# Design review: a nanobody against a Ruoffia DUF503 protein

## The starting design and how it sits

The starting design is a nanobody (VHH) that lies across the strands and an adjoining loop of a DUF503 domain-containing protein from Ruoffia. Every structure and every change in binding described here is a computational prediction, and none is an experimental observation.

Target sequence, which may be one domain of the protein: MHVHVLTITFIINDAYSLKDKRRIVKSIIQKSQGRFKVSAAEVAFHDILNQSELAFGIVTSDAKLGKKRLEDIFAFIESTYPIMVTEYNIAGM

Starting nanobody: QVQLQESGGGLVQPGGSLRLSCSASGSSISRFNLGWYRQALGKQRELVANIDTRGIAYYIDSVKGRFTISRDNAKNMVYLQMNSLKPEDTAVYFCNALRRRGGEILKRELYWGQGTQVTVSS

Structure prediction before any mutation:
């Protein structure tokens, strides 16, 4: 059994309210879950206007598949959303 | 386990400068990502600047070119140099420190200071 987790911390450009931020965060989570079949949640900075940290998790029998899918999620998010990534990490359990 | 204390806030005229300091005690900040945040009256707290463990700095657009974040790991300090201050910069400023302990993804340490007031008044 392989458990892999991606954490990604980022600044959200031009967020003017928590409603705007939550819309962007929700979109990232929903599209990532739908496209990559992973678990996802915001795990830090819930009340910070322009910052978020998200975690994405996957359980697989194939460690290469799990890591690859998480790398694809990171590439998708970075290319699709108006955010500045300040840290990201992929770890296995 | 880390205590953070901000200083250097005060009243300044538009166009002026202030340097905020954040002193850490309890543990070394060398493995922490460090940030400066601000909260204006009636507004949500927002990130202003972040500096990672490698010393790479990130800024919001409204402060780029005016604000500089820096860290001094040997003195256990993080700083925010604020130049060309505007009334819009009026807020309580907070520092924070964040790390993942022992490489474990599920264990995060996040510490906040209590804040220092910056007032830019014409």
């Amino acid at each position: 059994m392989h458990v892999h987790v991606l954490t990604i911390t980022f600044i959200i450009n031009d967020a003017y309210s928590l409603k705007d931020k939550r819309r962007i965060v929700k979109s990232i989570i929903q599209k990532s879950q739908g496209r990559f079949k992973v678990s996802a949640a915001e795990v830090a900075f819930h009340d910070i206007l322009n910052q978020s940290e998200l975690a994405f998790g996957i359980v697989t029998s194939d460690a290469k598949l799990g890591k690859k899918r998480l790398e694809d999620i990171f590439a998708f998010i970075e290319s699709t959303y108006p955010i500045m990534v300040t840290e990201y990490n992929i770890a296995g359990m | 386990q880390v205590q953070l204390q901000e200083s250097g806030g005060g009243l300044v005229q538009p166009g002026g400068s202030l340097r905020l300091s954040c002193s850490a005690s309890g543990s070394s900040i060398s493995r922490f990502n460090l940030g400066w945040y601000r909260q204006a009256l009636g507004k949500q707290r927002e990130l202003v600047a972040n500096i990672d463990t490698r010393g790479i700095a990130y800024y919001i657009d409204s402060v780029k070119g005016r604000f500089t974040i820096s860290r001094d790991n040997a003195k256990n300090m993080v700083y925010l140099q604020m130049n060309s201050l505007k009334p819009e910069d009026t807020a309580v400023y907070f520092c924070n420190a964040l790390r993942r302990r022992g490489g474990e993804i599920l264990k995060r340490e996040l510490y906040w200071g209590q804040g220092t007031q910056v007032t830019v008044s014409s």

Numbering runs sequentially along each chain and follows no antibody scheme.

The nanobody's framework holds the target loop. Its Tyr37, Arg45 and Trp112 gather around target Ile48, while Glu46 rests against target Leu49 and Gln44 against target Leu18. Framework Leu47 touches target Ile11 and Gln51. Hydrogen bonds join Tyr37 to target Gln51 and, through backbone atoms, Arg45 to target Leu49 and Leu47 to target Asn50.

The binding loops cover the strands. Asn33 in CDR1 hydrogen-bonds to target Glu87, and Tyr58 in CDR2 lies over target Met84 and Thr86. In CDR3, Leu98 meets target Phe45, and Ile105 meets target Val5, Ala91 and Met93. Arg100 rests on target Thr7 and forms salt bridges with target Glu53 and Glu87, the first of which also pairs with the nanobody's Arg108.

Each candidate is made from, and compared with, the parent sequence, meaning the best design up to that point. Edited residues always belong to the nanobody.

## CDR3 at the target's glutamate pair

Candidate 1 has lysine in place of Arg100 and asparagine in place of Arg108, and predicted affinity decreases. Lys100 keeps both salt bridges and exchanges the contact with target Thr7 for a hydrogen bond to target Thr9. Asn108 offers target Glu53 a neutral hydrogen bond where there was a salt bridge. Less positive charge beside the acidic pair may explain the decline, and the parent sequence stays.

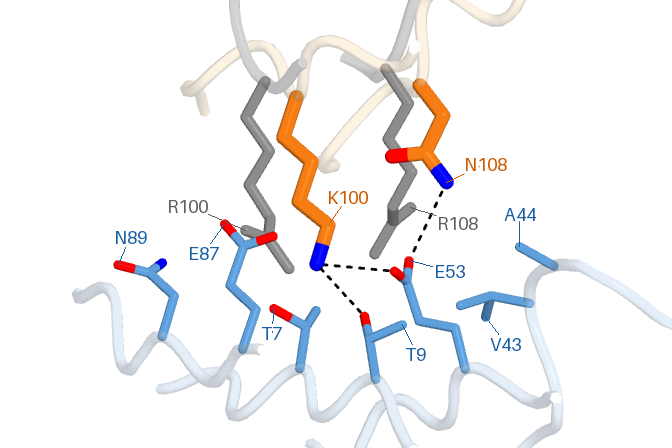
Lysine in place of Arg100 and asparagine in place of Arg108, with old side chains gray, new ones orange, and target residues including Thr9, Glu53 and Glu87 blue. Only one of the repeated predictions is pictured each time, with dashes for its possible hydrogen bonds; the text counts only contacts that most of the models share.

With tyrosine in place of Arg100 and glycine in place of Arg108, candidate 2 is expected to be a far weaker binder. It cannot be placed reliably on the target, so its contacts are unknown. Neither new residue can form the salt bridges that the arginines supply, which is a plausible cause.

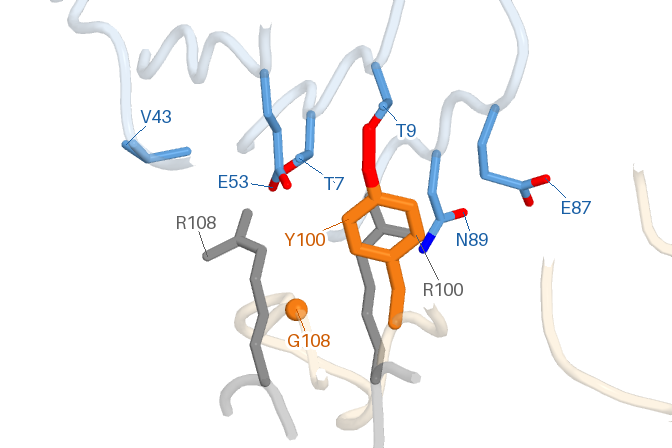
Tyrosine in place of Arg100 and glycine in place of Arg108, near target Thr7, Glu53 and Glu87.

## The edges of CDR2 and CDR3

Candidate 3 carries asparagine in place of Asp52 and lysine in place of Glu104, and predicted affinity increases. Position 52 makes no lasting contact before or after. Lys104 grazes target Met93, where the glutamate had no steady partner, and Ile105 loses target Val5. These contacts do not explain the gain, although shedding negative charge may suit a site with exposed glutamates. Both edits enter the parent sequence.

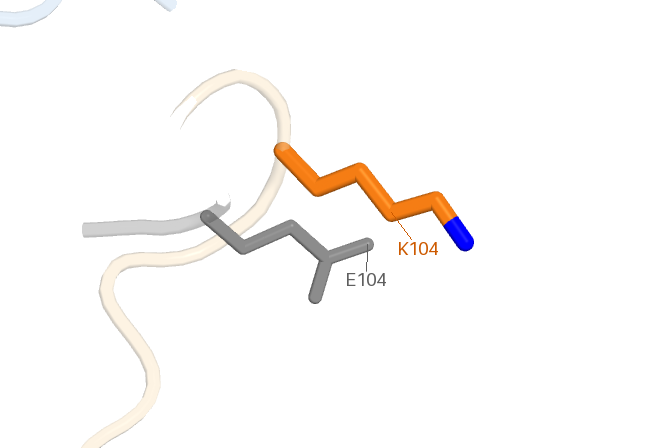
Lysine in place of Glu104, with the old binder laid onto the new pose and no target residue near enough to draw.

## The binding loops over the central strands

In candidate 4, phenylalanine in place of Arg100 and leucine in place of Ile105 bring a large decrease in predicted affinity. The parent's Arg100 now hydrogen-bonds to target Thr9 as well as bridging target Glu53 and Glu87. Phenylalanine lies against those glutamates and target Thr7, probably covering the charges without compensating them. Position 105 loses its light touch on target Met93, and framework Glu46 and Trp112 lose their contacts with the target loop.

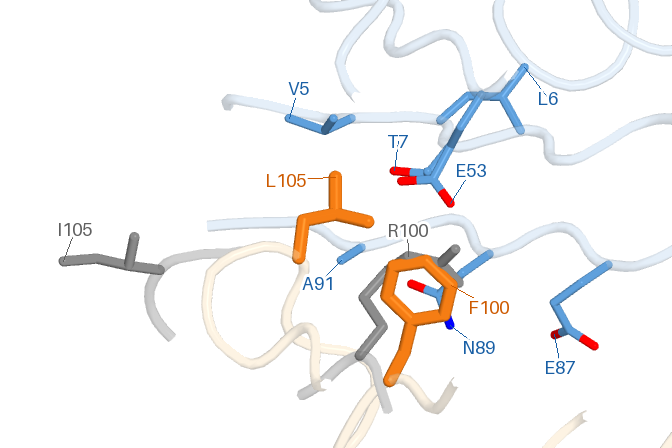
Phenylalanine in place of Arg100 and leucine in place of Ile105, with target Val5, Thr7, Glu53 and Glu87.

Candidate 5 puts lysine in place of Arg100 and tyrosine in place of Leu110, leaving predicted affinity about the same. Lysine gives up the hydrogen bond to target Thr9 but preserves both salt bridges. Tyr110 settles against target Ala44 and Phe45, where leucine only brushed the latter, and Arg108 gains target Val43. Lysine appears to be a workable source of charge here, though the added contacts could mask a cost. Neither edit is kept.

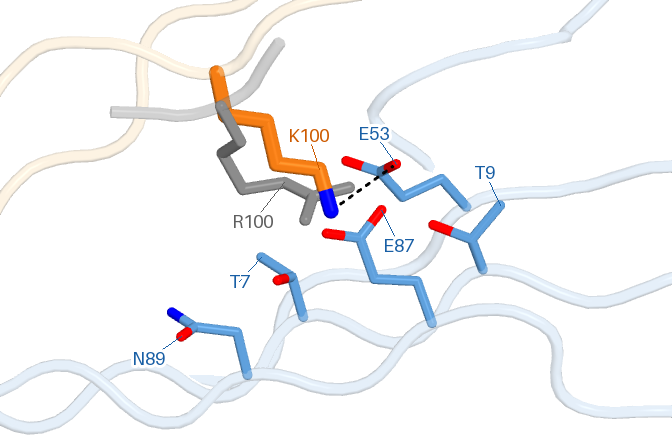
Lysine in place of Arg100, beside target Thr9, Glu53 and Glu87.

Threonine in place of the nanobody's Asn50 and methionine in place of Arg108 give candidate 6, which is expected to be a much weaker binder. In the parent sequence, Asn50 only skims target Thr86 and Arg108 leans on target Ala44. The candidate has no dependable pose, and those modest contacts do not explain so large a loss or show which edit causes it.

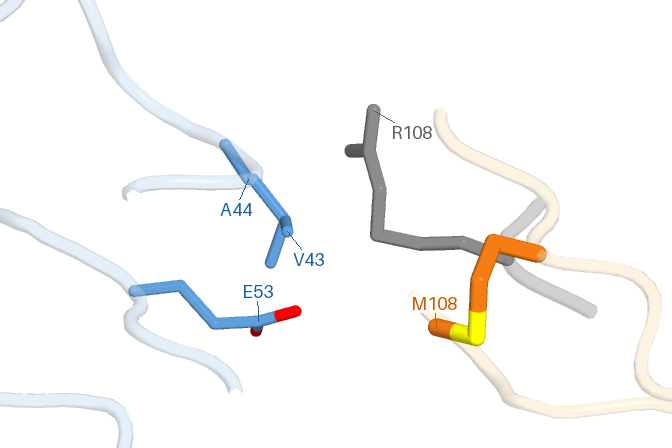
Methionine in place of Arg108, with the variant laid onto the earlier design's pose near target Val43, Ala44 and Glu53.

Candidate 7 applies tyrosine in place of Arg100 and glycine in place of Arg108 to the current parent sequence, and predicted affinity decreases sharply. Tyr100 touches target Thr7 and hydrogen-bonds to target Glu53, but both salt bridges are gone, and Gly108 loses target Ala44. Elsewhere, Asn33 gains contact with target Glu87, and Leu106 with target Val5 and Ala91. These neutral contacts seem a poor exchange for charge pairing.

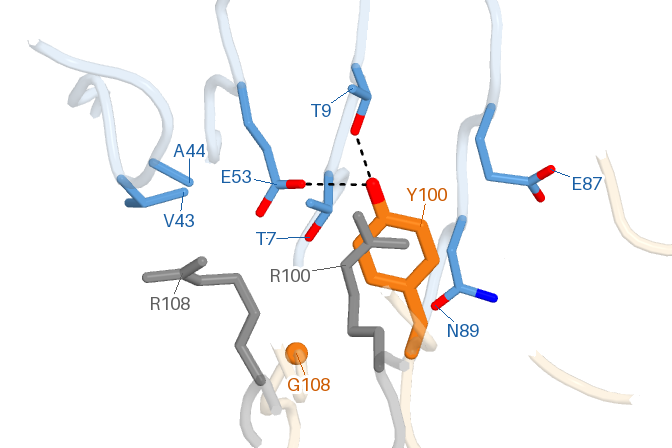
Tyrosine in place of Arg100 and glycine in place of Arg108, among target Thr7, Ala44, Glu53 and Glu87.

With methionine in place of Leu98 and tyrosine in place of Lys104, candidate 8 is expected to bind about as well as the parent sequence. Position 98 leaves target Phe45 and only grazes target Glu53, while Tyr104 makes fuller contact with target Met93 than lysine does. The loss and gain may cancel, and neither edit is carried forward.

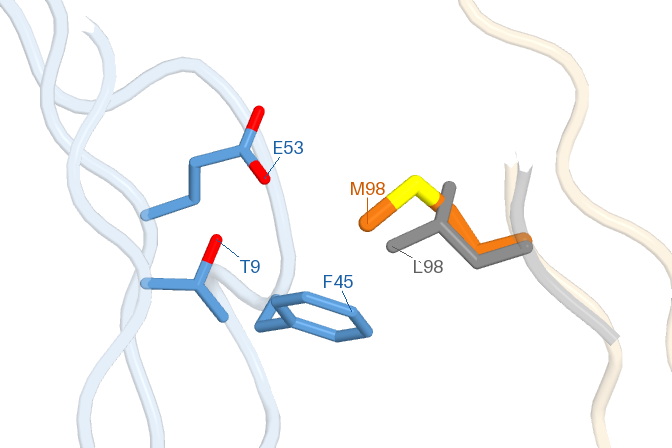
Methionine in place of Leu98, near target Thr9, Phe45 and Glu53.

Candidate 9, with aspartate back in place of Asn52 and threonine in place of Arg100, is expected to be a weaker binder. Position 52 still has no steady partner. The short, neutral Thr100 loses the links to target Thr9, Glu53 and Glu87. That is the likelier cause, although the restored negative charge may contribute.

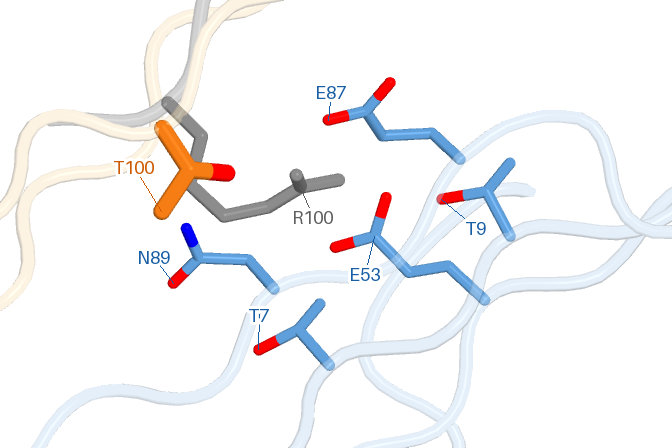
Threonine in place of Arg100, with target Thr9, Glu53 and Glu87.

Candidate 10 pairs arginine in place of Leu98 with glutamine in place of Arg100, and predicted affinity is essentially unchanged. Gln100 trades the arginine's contacts for a hydrogen bond to target Thr7. Arg98 takes over the salt bridges to target Glu53 and Glu87 while staying against target Phe45, as its long hydrocarbon stem and charged tip allow. The glutamates thus seem able to accept a positive partner from either position. The parent sequence is retained.

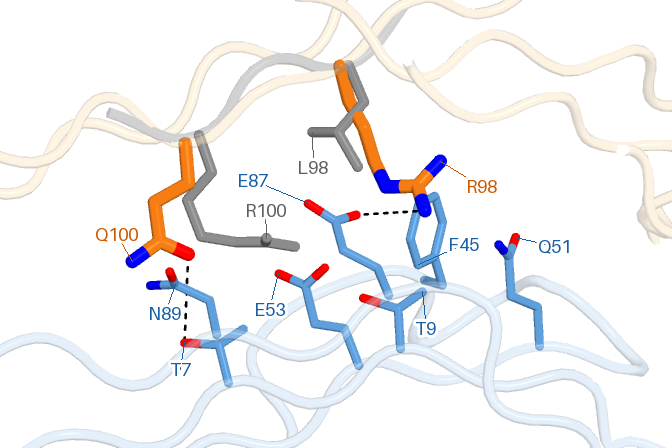
Arginine in place of Leu98 and glutamine in place of Arg100, with target Thr7, Phe45, Glu53 and Glu87.

With tyrosine in place of Leu98 and histidine in place of Arg108, candidate 11 is expected to be a stronger binder. Tyr98 keeps the contact with target Phe45, and its ring may fit that aromatic neighbor better than leucine does. Position 108 moves from target Ala44 to a faint contact with target Glu53. Ile105 regains target Val5, while Arg100 loses its hydrogen bond to target Thr9. Neither edit can be credited alone, and both join the parent sequence.

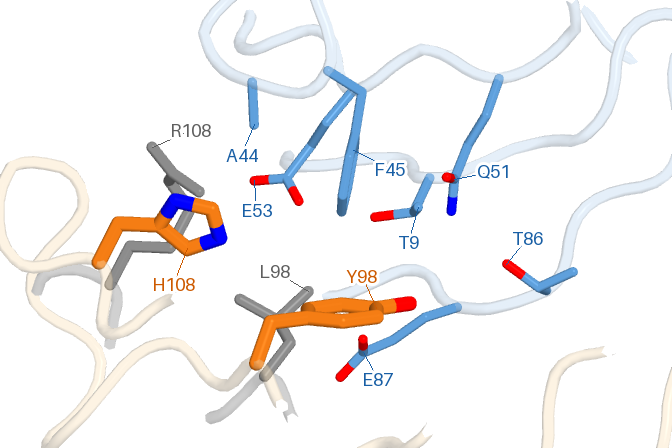
Tyrosine in place of Leu98 and histidine in place of Arg108, beside target Ala44, Phe45 and Glu53.

## The flanks around target Phe45, Met84 and Met93

Candidate 12 has tryptophan in place of Arg101 and isoleucine in place of Leu110, with little change in predicted affinity. Neither residue at 101 engages the target steadily. Leu110 rests on target Phe45 in this parent, whereas isoleucine only brushes target Ala44, and Ile105 loses target Val5. His108 may compensate by reaching target Val43 and hydrogen-bonding to target Glu53. The edits are dropped.

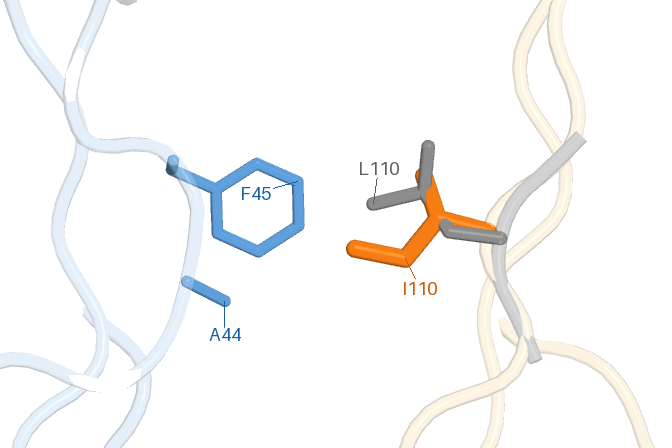
Isoleucine in place of Leu110, next to target Ala44 and Phe45.

For candidate 13, with serine in place of the nanobody's Asn50 and glutamine in place of Tyr58, predicted affinity decreases. Ser50 skims target Thr86 as asparagine does, and Gln58 still covers target Met84 and Thr86, so the contacts offer no explanation. Candidate 6 also replaces Asn50, which hints that this residue helps shape the nanobody's binding surface.

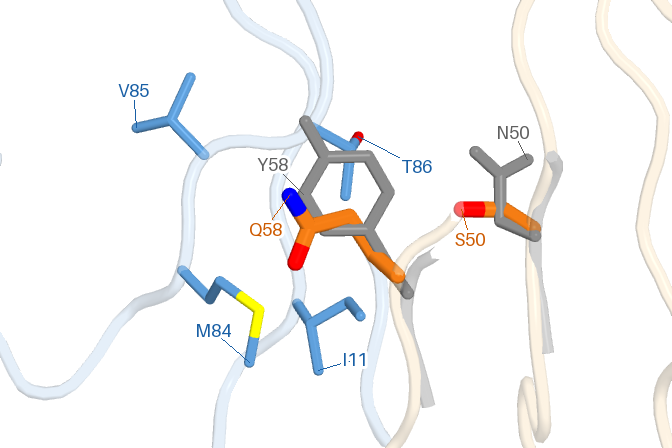
Serine in place of Asn50 and glutamine in place of Tyr58, near target Ile11, Met84 and Thr86.

Phenylalanine in place of Tyr98 and valine in place of Ile105 leave candidate 14 level with the parent sequence in predicted affinity. Phe98 keeps target Phe45 and adds target Thr9, suggesting that the tyrosine hydroxyl is dispensable. The shorter Val105 loses target Val5 and only just reaches target Met93. The parent sequence stays.

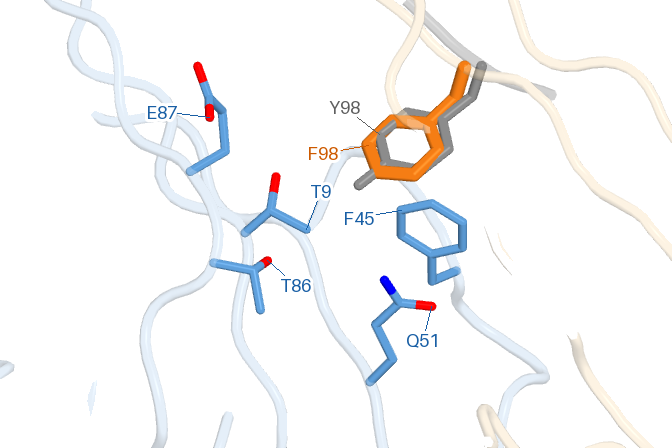
Phenylalanine in place of Tyr98, with target Thr9, Phe45 and Gln51.

Candidate 15 introduces phenylalanine in place of Tyr59 and methionine in place of Gly103, and predicted affinity holds steady. Either ring at 59 makes only glancing contact with target Met84. Met103 reaches target Met93 where glycine had no stable contact, but extra nonpolar contact at this edge appears to add little. Neither edit is adopted.

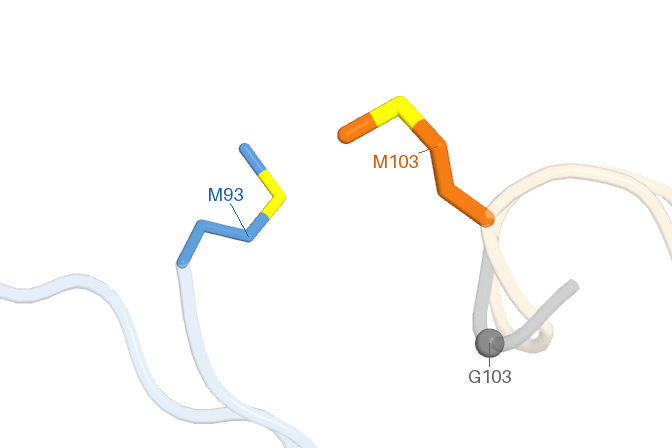
Methionine in place of Gly103 beside target Met93, with the old binder laid onto the new pose.

## Between target Phe45 and the glutamates

With aspartate in place of Tyr98 and tyrosine in place of Arg100, candidate 16 is expected to be a far weaker binder. In the parent sequence, Tyr98 lies on target Phe45 and Arg100 pairs with target Glu53. No trustworthy pose emerges for the candidate. Removing a positive charge while adding a negative one near the glutamates probably turns attraction into repulsion.

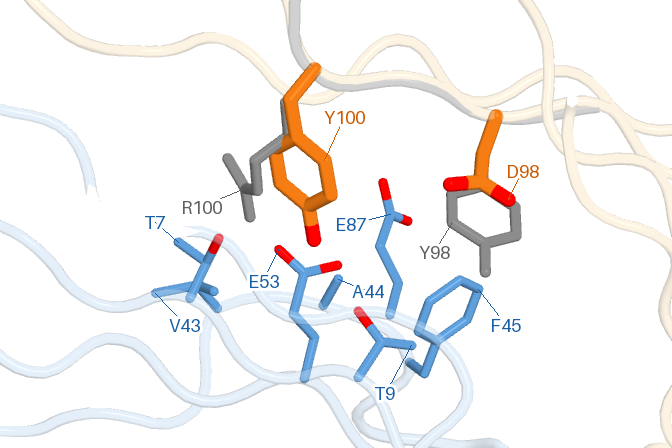
Aspartate in place of Tyr98 and tyrosine in place of Arg100, with the variant laid onto the earlier design's pose near target Phe45, Glu53 and Glu87.

Candidate 17 takes arginine in place of Tyr98 and glycine in place of Ile105, and is expected to bind much as the parent sequence does. Arg98 stays on target Phe45, hydrogen-bonds to target Thr9 and bridges both glutamates. Gly105 gives up target Val5 and Met93, though Lys104 picks up the latter. The polar gains may offset the lost nonpolar contact, and the edits are not kept.

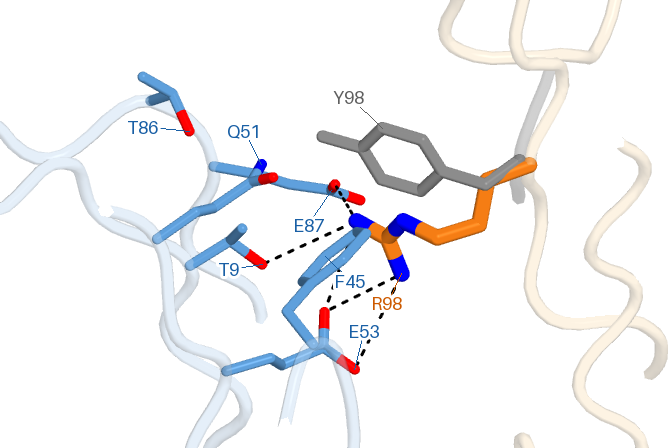
Arginine in place of Tyr98, among target Thr9, Phe45, Glu53 and Glu87.

## CDR2 over target Met84 and Thr86

In candidate 18, phenylalanine in place of Tyr58 and lysine in place of Arg100 make no appreciable difference to predicted affinity. Phe58 covers target Met84 and Thr86 as tyrosine does. Lys100 keeps the salt bridge to target Glu53 and adds target Thr7, while His108 and Ile105 shift as in candidate 12. Both edits seem to preserve the relevant chemistry, and the parent sequence stands.

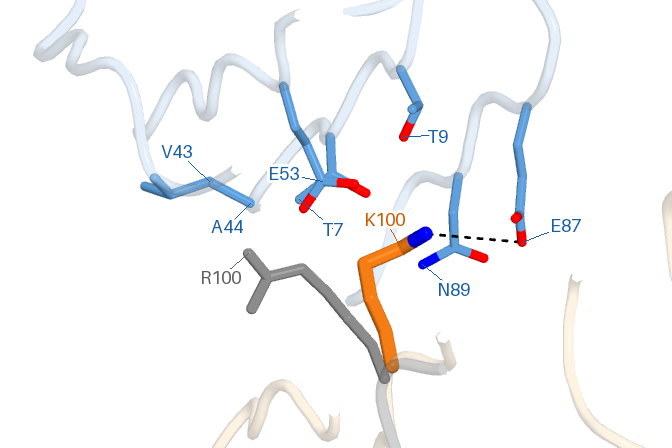
Lysine in place of Arg100, near target Thr7, Glu53 and Glu87.

Candidate 19 has asparagine in place of Tyr58 and isoleucine in place of Leu110, and predicted affinity is about the same. Asn58 still meets target Met84 and Thr86, so a ring does not appear essential there. Ile110 trades target Phe45 for a light touch on target Ala44, and His108 again gains target Val43 and a hydrogen bond to target Glu53. Neither edit is retained.

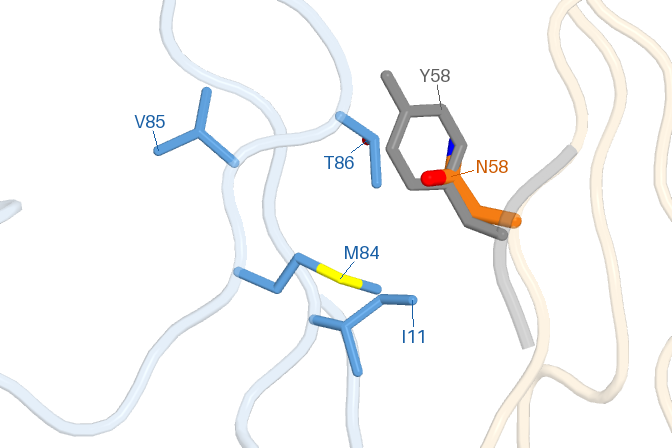
Asparagine in place of Tyr58, beside target Met84 and Thr86.

## The resulting design and what the target favors

The best design overall is candidate 11. It carries asparagine in place of Asp52, tyrosine in place of Leu98, lysine in place of Glu104 and histidine in place of Arg108. It is expected to be a stronger binder than the starting design, and its interface is modelled with moderate confidence.

Final nanobody: QVQLQESGGGLVQPGGSLRLSCSASGSSISRFNLGWYRQALGKQRELVANINTRGIAYYIDSVKGRFTISRDNAKNMVYLQMNSLKPEDTAVYFCNAYRRRGGKILKHELYWGQGTQVTVSS

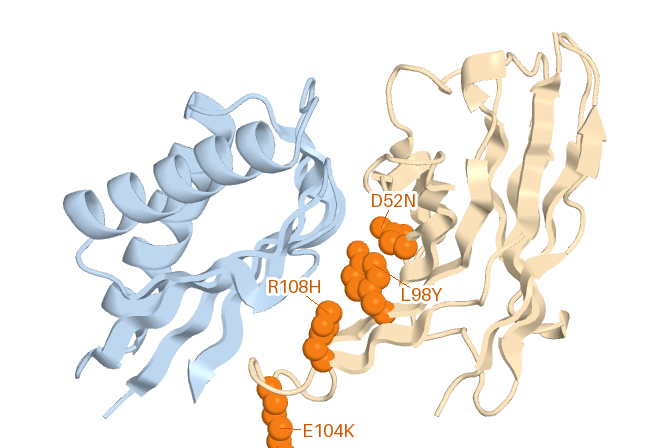
The whole final complex, with the target pale blue, the nanobody pale orange and side chains that differ from the start as orange spheres.

The predictions most clearly favor a long, positively charged side chain facing target Glu53 and Glu87. Arg100 supplies it, lysine can serve in some combinations, and arginine at 98 can apparently take over. Every candidate with no positive charge at either position has lower predicted affinity, and much lower when position 100 is aromatic. At 98, the predictions favor a side chain that can lie against target Phe45, such as tyrosine, phenylalanine or arginine, and argue against aspartate.

Framework Tyr37, Arg45, Glu46, Leu47 and Trp112 hold the region around target Ile48 in both the starting and final designs, and Asn33 keeps its hydrogen bond to target Glu87. None is edited, so preserving them is a cautious default. The nanobody's Asn50 also seems worth keeping, although it is never changed alone.

Position 58 accepts phenylalanine or asparagine, positions 105 and 110 tolerate several side chains, and added contact with target Met93 brings no clear predicted benefit. Position 108 need not be arginine, but histidine is its only replacement to appear without a predicted loss. Overall, the predictions favor neutral or positive residues at 52 and 104, a covered target Phe45, and a positive partner for the target's glutamate pair.